# Mutating a minibinder against the transcriptional repressor RbsR

RbsR target: MTSDFEFGGGFSAMQQLLALPQRPQAVFVGNDAMAVGAYQALYQAGLQIPQDMALVGYDDIELARYMTPPLTTIHQPKDELGELAIDVLIHRMADPQQIQQRVQLTPELVVRGSA

Starting binder: HSASPDKQIAFILPAKDSDGAADLAEMLLVARAMLKQPFFGGAGGKLSDDDQIELIFVRLRRNGPSPKSRIIVATVKVKDIRERAEEFADWLSQ

Modelled complex:
């Protein structure tokens, strides 16, 4: 995992959003690691979550529970699914049934303090 | 900077080749359901299907040693987010 890219990318993307003429009221962040960087950008701008901007992450990684405020996020293993698809193509002969069973996903909103 | 209510939401998307289109469509479907909940809307209340909102998409790109972003802006009705999910995914895949 290139966590440095995701943390820095989330930070940079949030800075770009804060430079817009109007600040968005809510931001959906494509994974929770990028949300960590977005939190730092908001903190450095003196803005409060969710009062000045609500954030919603994606993946529900363990870190989401320990952010300040704890991150509202969506439990959806889509990044894991993409990585699994590549791994399964490489290891196909060992576990072909796993592909069929693992593409069935139901997203779940995990409400915490960021939204 | 206006004190008027804003109806802007943004999406920060990871840098992925083909995954961005499919992932964005799923995110937009979930986001549409969530936009009808009271946690959005700020002063003046929650969003409804007929409200117009401005969607802002920021997608990370790997074009060197540091992350870069591409910004796309679109105005839609909340009810139309699902119907336009593939269009947004196509835009962001370019």
């Amino acid at each position: 995992m290139t966590s440095d890219f995701e943390f820095g990318g989330g930070f940079s993307a949030m800075q770009q959003l804060l430079a817009l003429p109007q600040r968005p009221q809510a931001v959906f962040v494509g994974n929770d690691a990028m949300a960590v960087g977005a939190y730092q950008a908001l903190y450095q701008a003196g803005l409060q979550i969710p009062q000045d901007m609500a954030l919603v992450g994606y993946d529900d990684i363990e870190l989401a529970r320990y952010m300040t405020p704890p991150l509202t996020t969506i439990h959806q293993p889509k990044d894991e699914l993409g990585e699994l698809a590549i791994d399964v193509l490489i290891h196909r002969m060992a576990d072909p049934q796993q592909i069929q069973q693992r593409v069935q996903l139901t997203p779940e909103l995990v409400v915490r303090g960021s939204a | 900077h206006s004190a008027s209510p804003d109806k802007q939401i943004a999406f920060i998307l990871p840098a992925k080749d083909s995954d961005g289109a499919a992932d964005l469509a799923e995110m937009l479907l979930v986001a549409r359901a969530m936009l009808k909940q009271p946690f959005f809307g700020g002063a003046g209340g929650k969003l409804s299907d007929d409200d117009q909102i401005e969607l802002i998409f920021v997608r990370l790109r790997r074009n060197g040693p540091s992350p870069k972003s591409r910004i796309i802006v679109a105005t839609v009705k909340v009810k139309d987010i699902r119907e336009r999910a593939e269009e947004f995914a196509d835009w962001l895949s370019q």

The structures and effects described here all come from computational prediction, with no binding measured.

## 1. D6T, I12F, P67K

In this mutant, predicted recognition of the target is poorer. Binder Ile12, on the first strand, packs against target Ala13, Met14, Leu17, Val27, Val29 and Met34; phenylalanine keeps all but Met34. Lysine at binder position 67 gives up proline's packing on target Phe5 and Gly9, so either loss could matter.

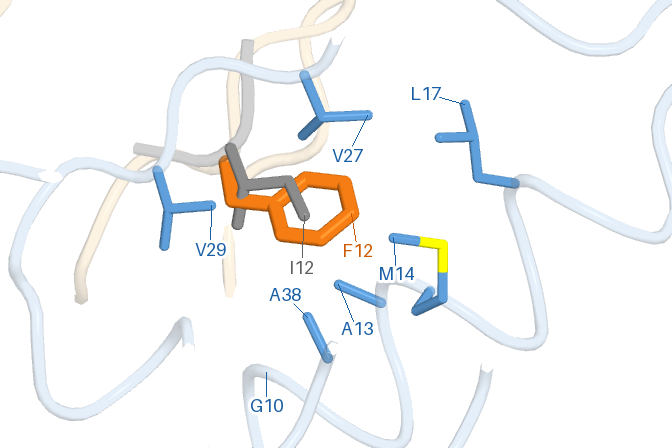
I12F near target Ala13, Met14, Leu17, Val27 and Val29, with the old side chain gray, the new one orange and target residues blue. These views use one predicted model apiece and draw its polar contacts as dashes; the discussion ignores those that don't recur across predictions.

## 2. I12V, R61W, I71D

With these mutations, interaction with the target is expected to be disfavoured. Binder Val12 retains its backbone hydrogen bonds but no longer reaches target Met14, Leu17 or Val27, suggesting that it underfills this hydrophobic site. The other positions make little contact before or after.

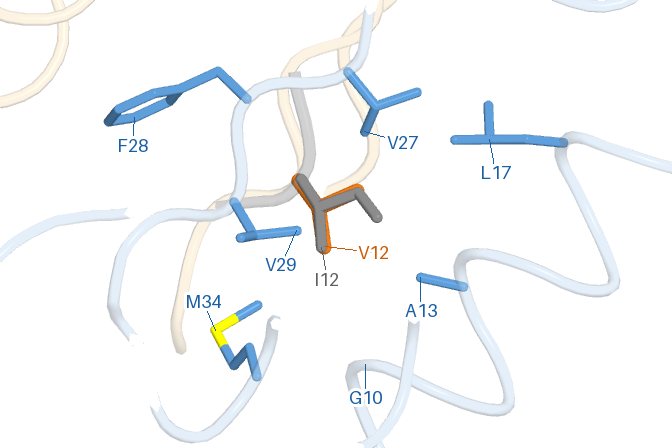
I12V near target Ala13, Leu17, Val27, Val29 and Met34.

## 3. A10L, P14V, R62M

When these mutations are introduced, the modelled complex is much weaker, with no reliable pose. Binder Ala10 normally faces target Leu17, Pro24 and Val27 while its backbone pairs with the target's strand. Leucine may be too large there, though the other mutations also alter interface residues.

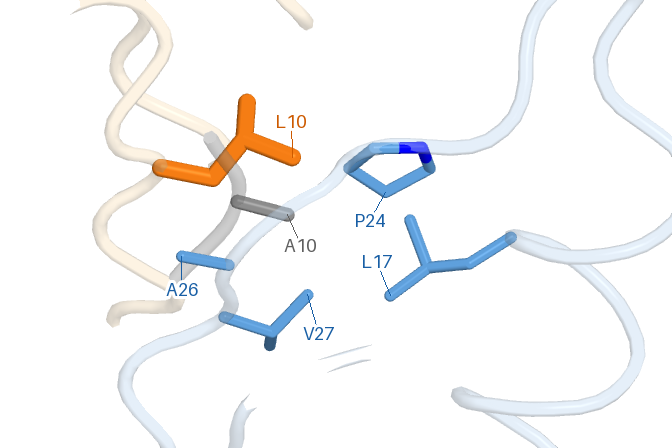
A10L near target Leu17, Pro24, Ala26 and Val27.

## 4. I12G, M34F, F39M

For predicted binding, this combination is strongly detrimental. Binder Gly12 still hydrogen-bonds to the backbone of target Phe28 and Gly30, but all of isoleucine's packing disappears. Binder Phe34 finds new partners in target Ala26, Ala54 and Ala115, apparently without compensating. Strand pairing alone seems insufficient.

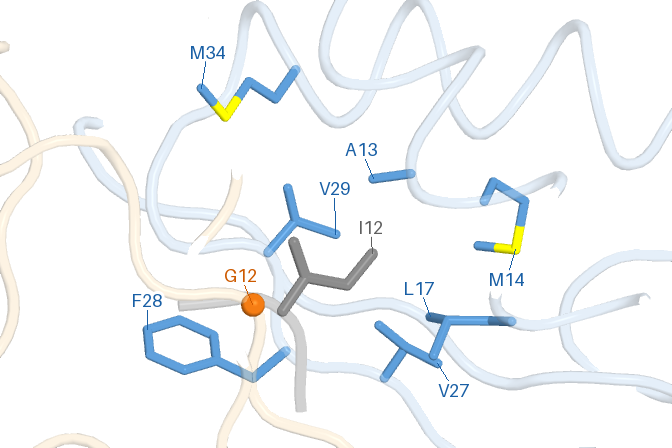
I12G near target Ala13, Met14, Leu17, Val27, Val29 and Met34.

## 5. P14G, F39L, L60F

In this mutant, computed recognition is essentially intact. Binder Phe60 covers target Phe5, Gly9 and Met34 just as leucine does, Gly14 surrenders most of proline's contact, and loop residue 39 trades target Ala115 for Val111. These sites seem tolerant, but the parent sequence stays.

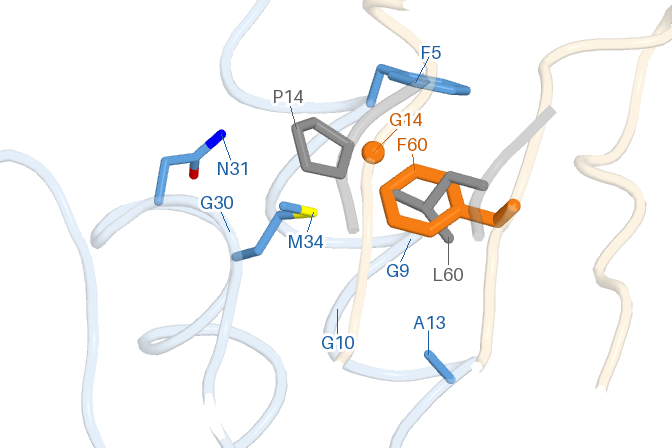
L60F and P14G near target Phe5, Gly9, Gly30 and Met34.

## 6. L13F, M27V, L60F

Here the interaction is predicted to be disfavoured. Met27, on the binder's first helix, reaches target Phe28, Gly30 and Tyr58, whereas the shorter valine makes no lasting contact. Binder Phe13 now packs on target Phe28 and Gly30, while Ile12 loses some packing. Since L60F appeared in a neutral mutant, the other mutations are likelier culprits.

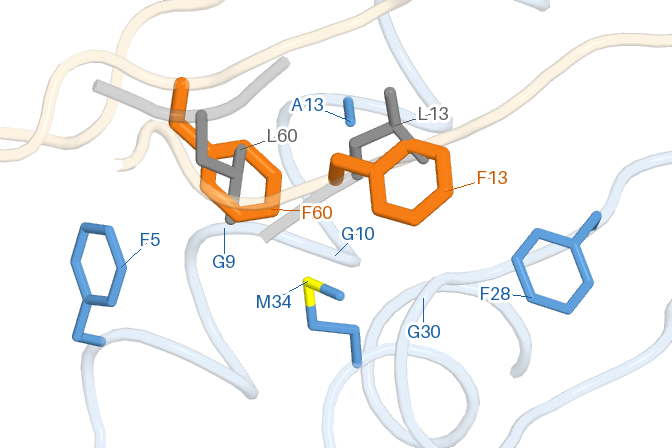
L60F and L13F near target Phe5, Gly9, Phe28, Gly30 and Met34.

## 7. A10K, A31R, R62V

With these mutations introduced, the predicted complex is far weaker and cannot be placed with confidence. Long, charged side chains replace binder Ala10, facing target Leu17, Pro24 and Val27, and binder Ala31, facing target Phe28. Either could plausibly disrupt a close, nonpolar fit.

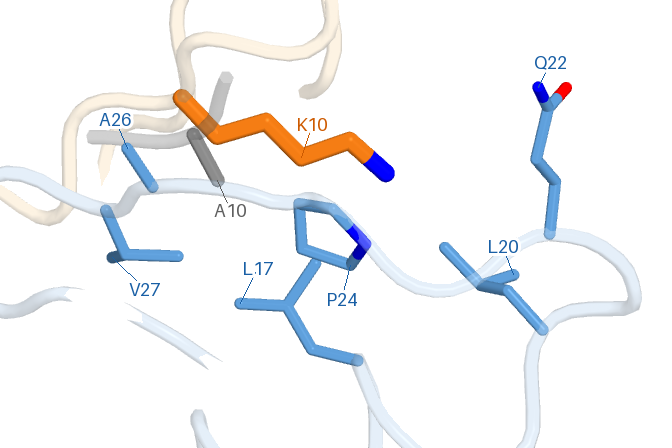
A10K near target Leu17, Pro24, Ala26 and Val27.

## 8. Q8R, I9V, I71L

For binding, this set is predicted to be beneficial. Binder Arg8 keeps glutamine's contacts and adds hydrogen bonds to target Gln25 and the backbone of Gln22. Binder Val9 still packs on target Phe28, and Leu71 only grazes the target. Better anchoring of the strand's start may explain the gain, though no mutation is tested alone. All three enter the parent sequence.

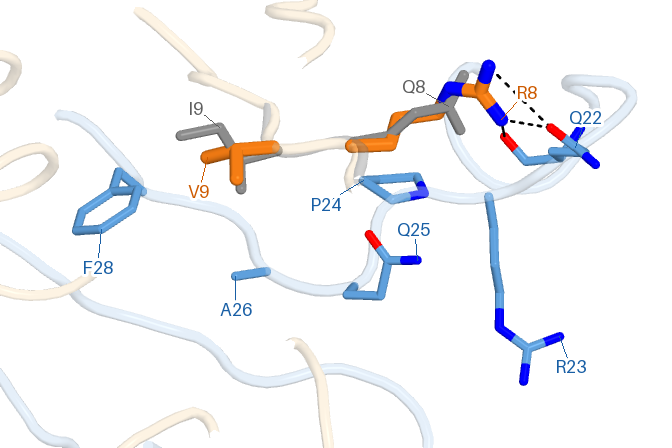
Q8R and I9V near target Gln22, Arg23, Pro24, Gln25 and Phe28.

## 9. A10G, P14M, A43F

In this mutant, modelled recognition is better. Binder Gly10 gives up alanine's packing but preserves the backbone bonds to target Ala26 and Phe28. Binder Met14, like proline, rests on target Met34. In the binder's loop, Phe43 reaches target Gln25 and Ala26, where alanine had no stable contact. That added surface may help, as may an easier fit between the strands. This becomes the parent sequence.

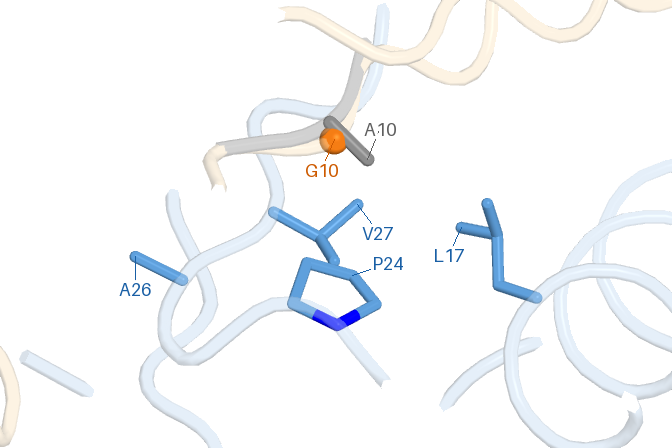
A10G near target Leu17, Pro24, Ala26 and Val27.

## 10. S48T, P67I, S93A

Under these mutations, interaction is expected to be disfavoured. Binder Ile67 holds target Phe5 but loses proline's contact with Gly9, while positions 48 and 93 stay off the interface. Elsewhere, binder Glu26 and Phe40 lose target Pro107 and Ala115, respectively. These modest changes offer no clear cause.

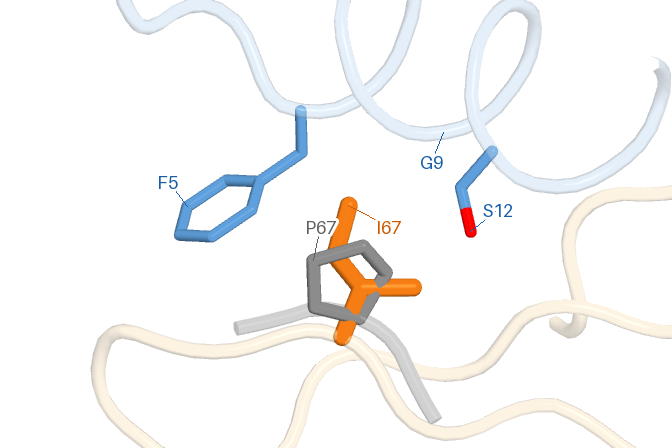
P67I near target Phe5, Gly9 and Ser12.

## 11. A31K, E54Y, K68E

When these mutations are made, the computed complex is weaker. Only binder position 31 touches the target, and lysine still packs on target Phe28. However, binder Asp23 and Glu26 lose their packing and hydrogen bond, respectively, with target Tyr58. The bulkier residue may nudge the binder's helix aside.

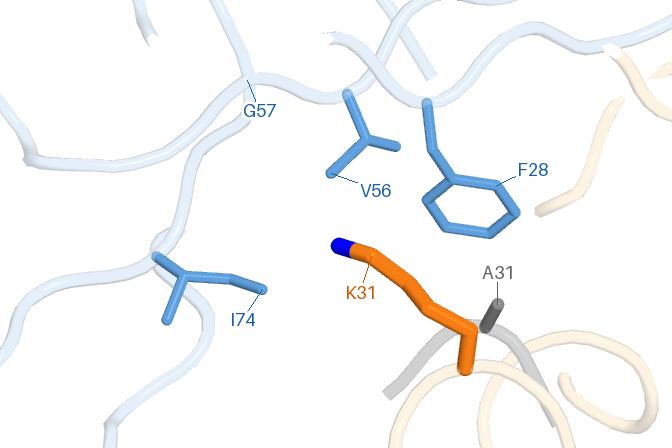
A31K near target Phe28, Val56, Gly57 and Ile74.

## 12. K7H, G10I, M27W

For predicted binding, this combination is severely detrimental, and no dependable pose emerges. Every mutant with a large residue at binder position 10 has behaved this way, which suggests crowding of the paired strands. Tryptophan could also be too bulky where binder Met27 meets target Phe28, Gly30 and Tyr58.

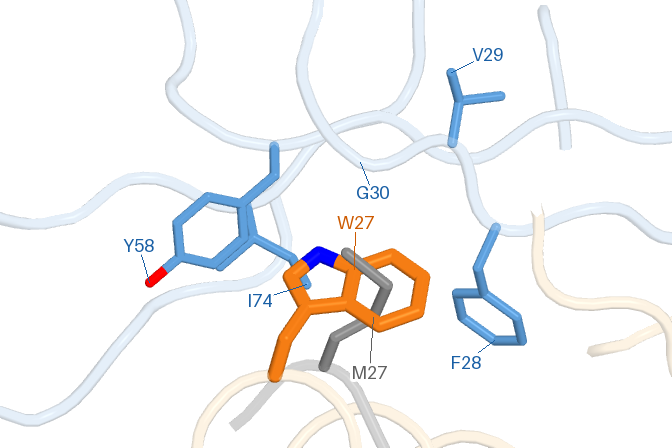
M27W near target Phe28, Gly30, Tyr58 and Ile74.

## 13. L60V, V73L, L92A

In this mutant, predicted recognition is poorer. Binder Val60 loses leucine's contact with target Ala13 but gains Phe5 and Met34, while binder Pro67 slips off target Gly9. The contacts give no clear explanation. Binder positions 73 and 92 lie off the interface and might act through the fold.

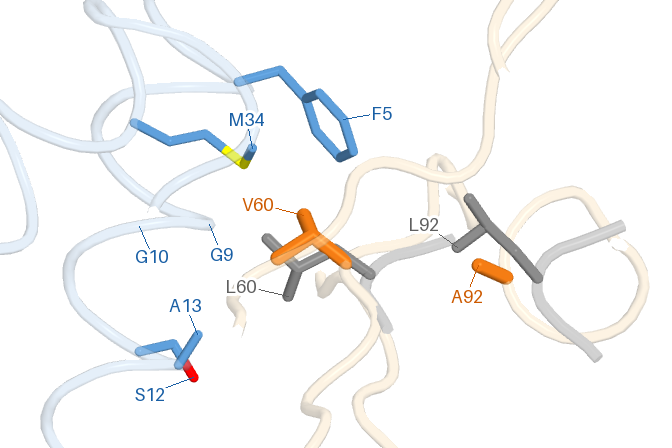
L60V and L92A, with target Phe5, Gly9, Ala13 and Met34.

## 14. A31K, K46E, L60V

With this set, interaction is predicted to be strongly disfavoured. Binder Lys31 again meets target Phe28, and Val60 again loses target Ala13. Binder Arg8, Val9 and Asp23 also lose contacts with target Gln22, Phe28 and Tyr58, respectively. A31K and L60V each appeared in a poorer mutant, so their costs may add up.

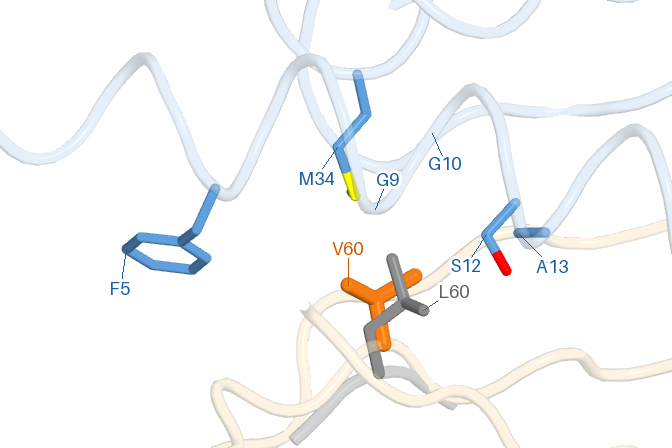
L60V near target Phe5, Gly9, Ala13 and Met34.

## 15. F11H, F40Y, L60K

When these mutations are introduced, the modelled complex is much weaker and the binder shifts. Binder Phe40 packs on target Ala26, Phe28, Val56 and Ala115, but tyrosine merely brushes Ala26 and Phe28. Binder Lys60 leaves target Gly9 and Ala13 for Phe5, while His11 stays on target Phe28. Each mutation adds polarity at a nonpolar contact, a likely shared cause.

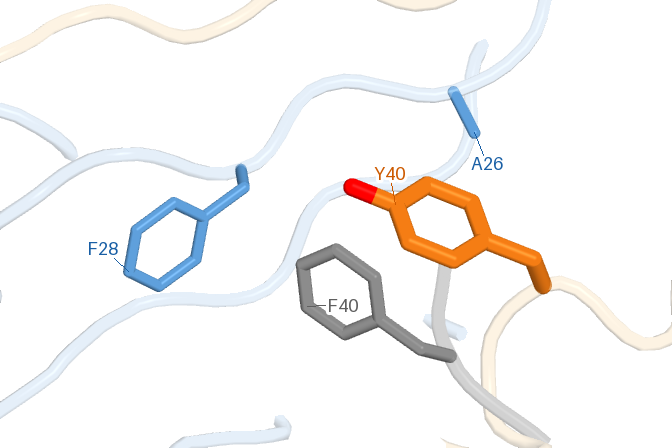
F40Y near target Ala26 and Phe28, with the old binder laid onto the new pose.

## 16. K7G, G10A, I56L

For binding, these mutations are predicted to be detrimental. Restoring binder Ala10 recovers packing on target Leu17, Pro24 and Val27, but binder Leu56 loses isoleucine's contacts with target Leu20 and Pro24. Binder Asp6 and Met27 also lose contacts with target Gln25 and Phe28, respectively. Alanine's own effect cannot be separated from these losses.

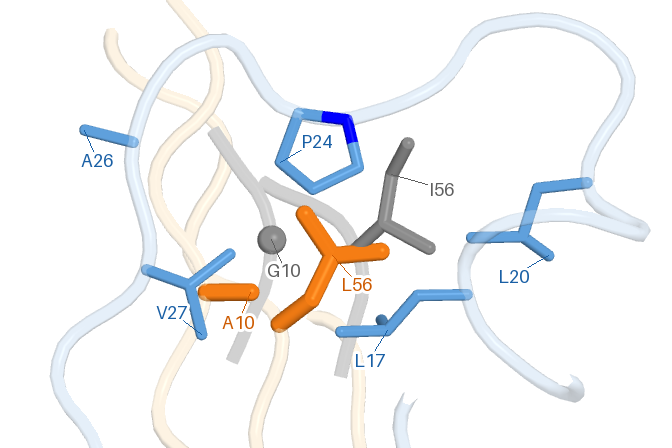
G10A and I56L near target Leu17, Leu20, Pro24 and Val27.

## The resulting design

The best design is mutant 9, carrying Q8R, I9V, A10G, P14M, A43F and I71L. It is predicted to bind far better than the starting binder, with a confidently modelled interface.

Final binder: HSASPDKRVGFILMAKDSDGAADLAEMLLVARAMLKQPFFGGFGGKLSDDDQIELIFVRLRRNGPSPKSRLIVATVKVKDIRERAEEFADWLSQ

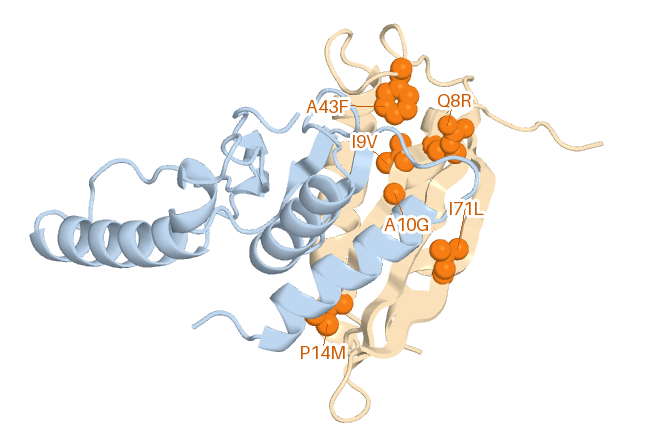
The final complex, with the target pale blue, the binder pale orange and side chains that differ from the start as orange spheres.

## What RbsR wants from a binder

The predictions favor a binder strand paired with the target backbone from Gln25 to Gly30, with hydrophobic packing on both faces. Along that strand, they favor Arg8 hydrogen-bonding to the target's Gln22–Gln25 loop, glycine or alanine at position 10, and Ile12 filling the site around target Leu17 and Val27.

On the other face, target Phe28 is met by binder Val9, Phe11, a long, flexible Met27, a small Ala31, Met34 and Phe40. Binder Asp23 and Glu26 hydrogen-bond to target Tyr58, and Phe43 covers target Gln25 and Ala26. Against the target's helix, the models favor nonpolar binder residues: Ile56, Val58, leucine or perhaps phenylalanine at 60, and Pro67.

Although mutations were always tested in groups, the predictions argue against bulk at binder positions 10 and 31, replacing Ile12 or Met27, and adding polarity at 11, 40 or 60.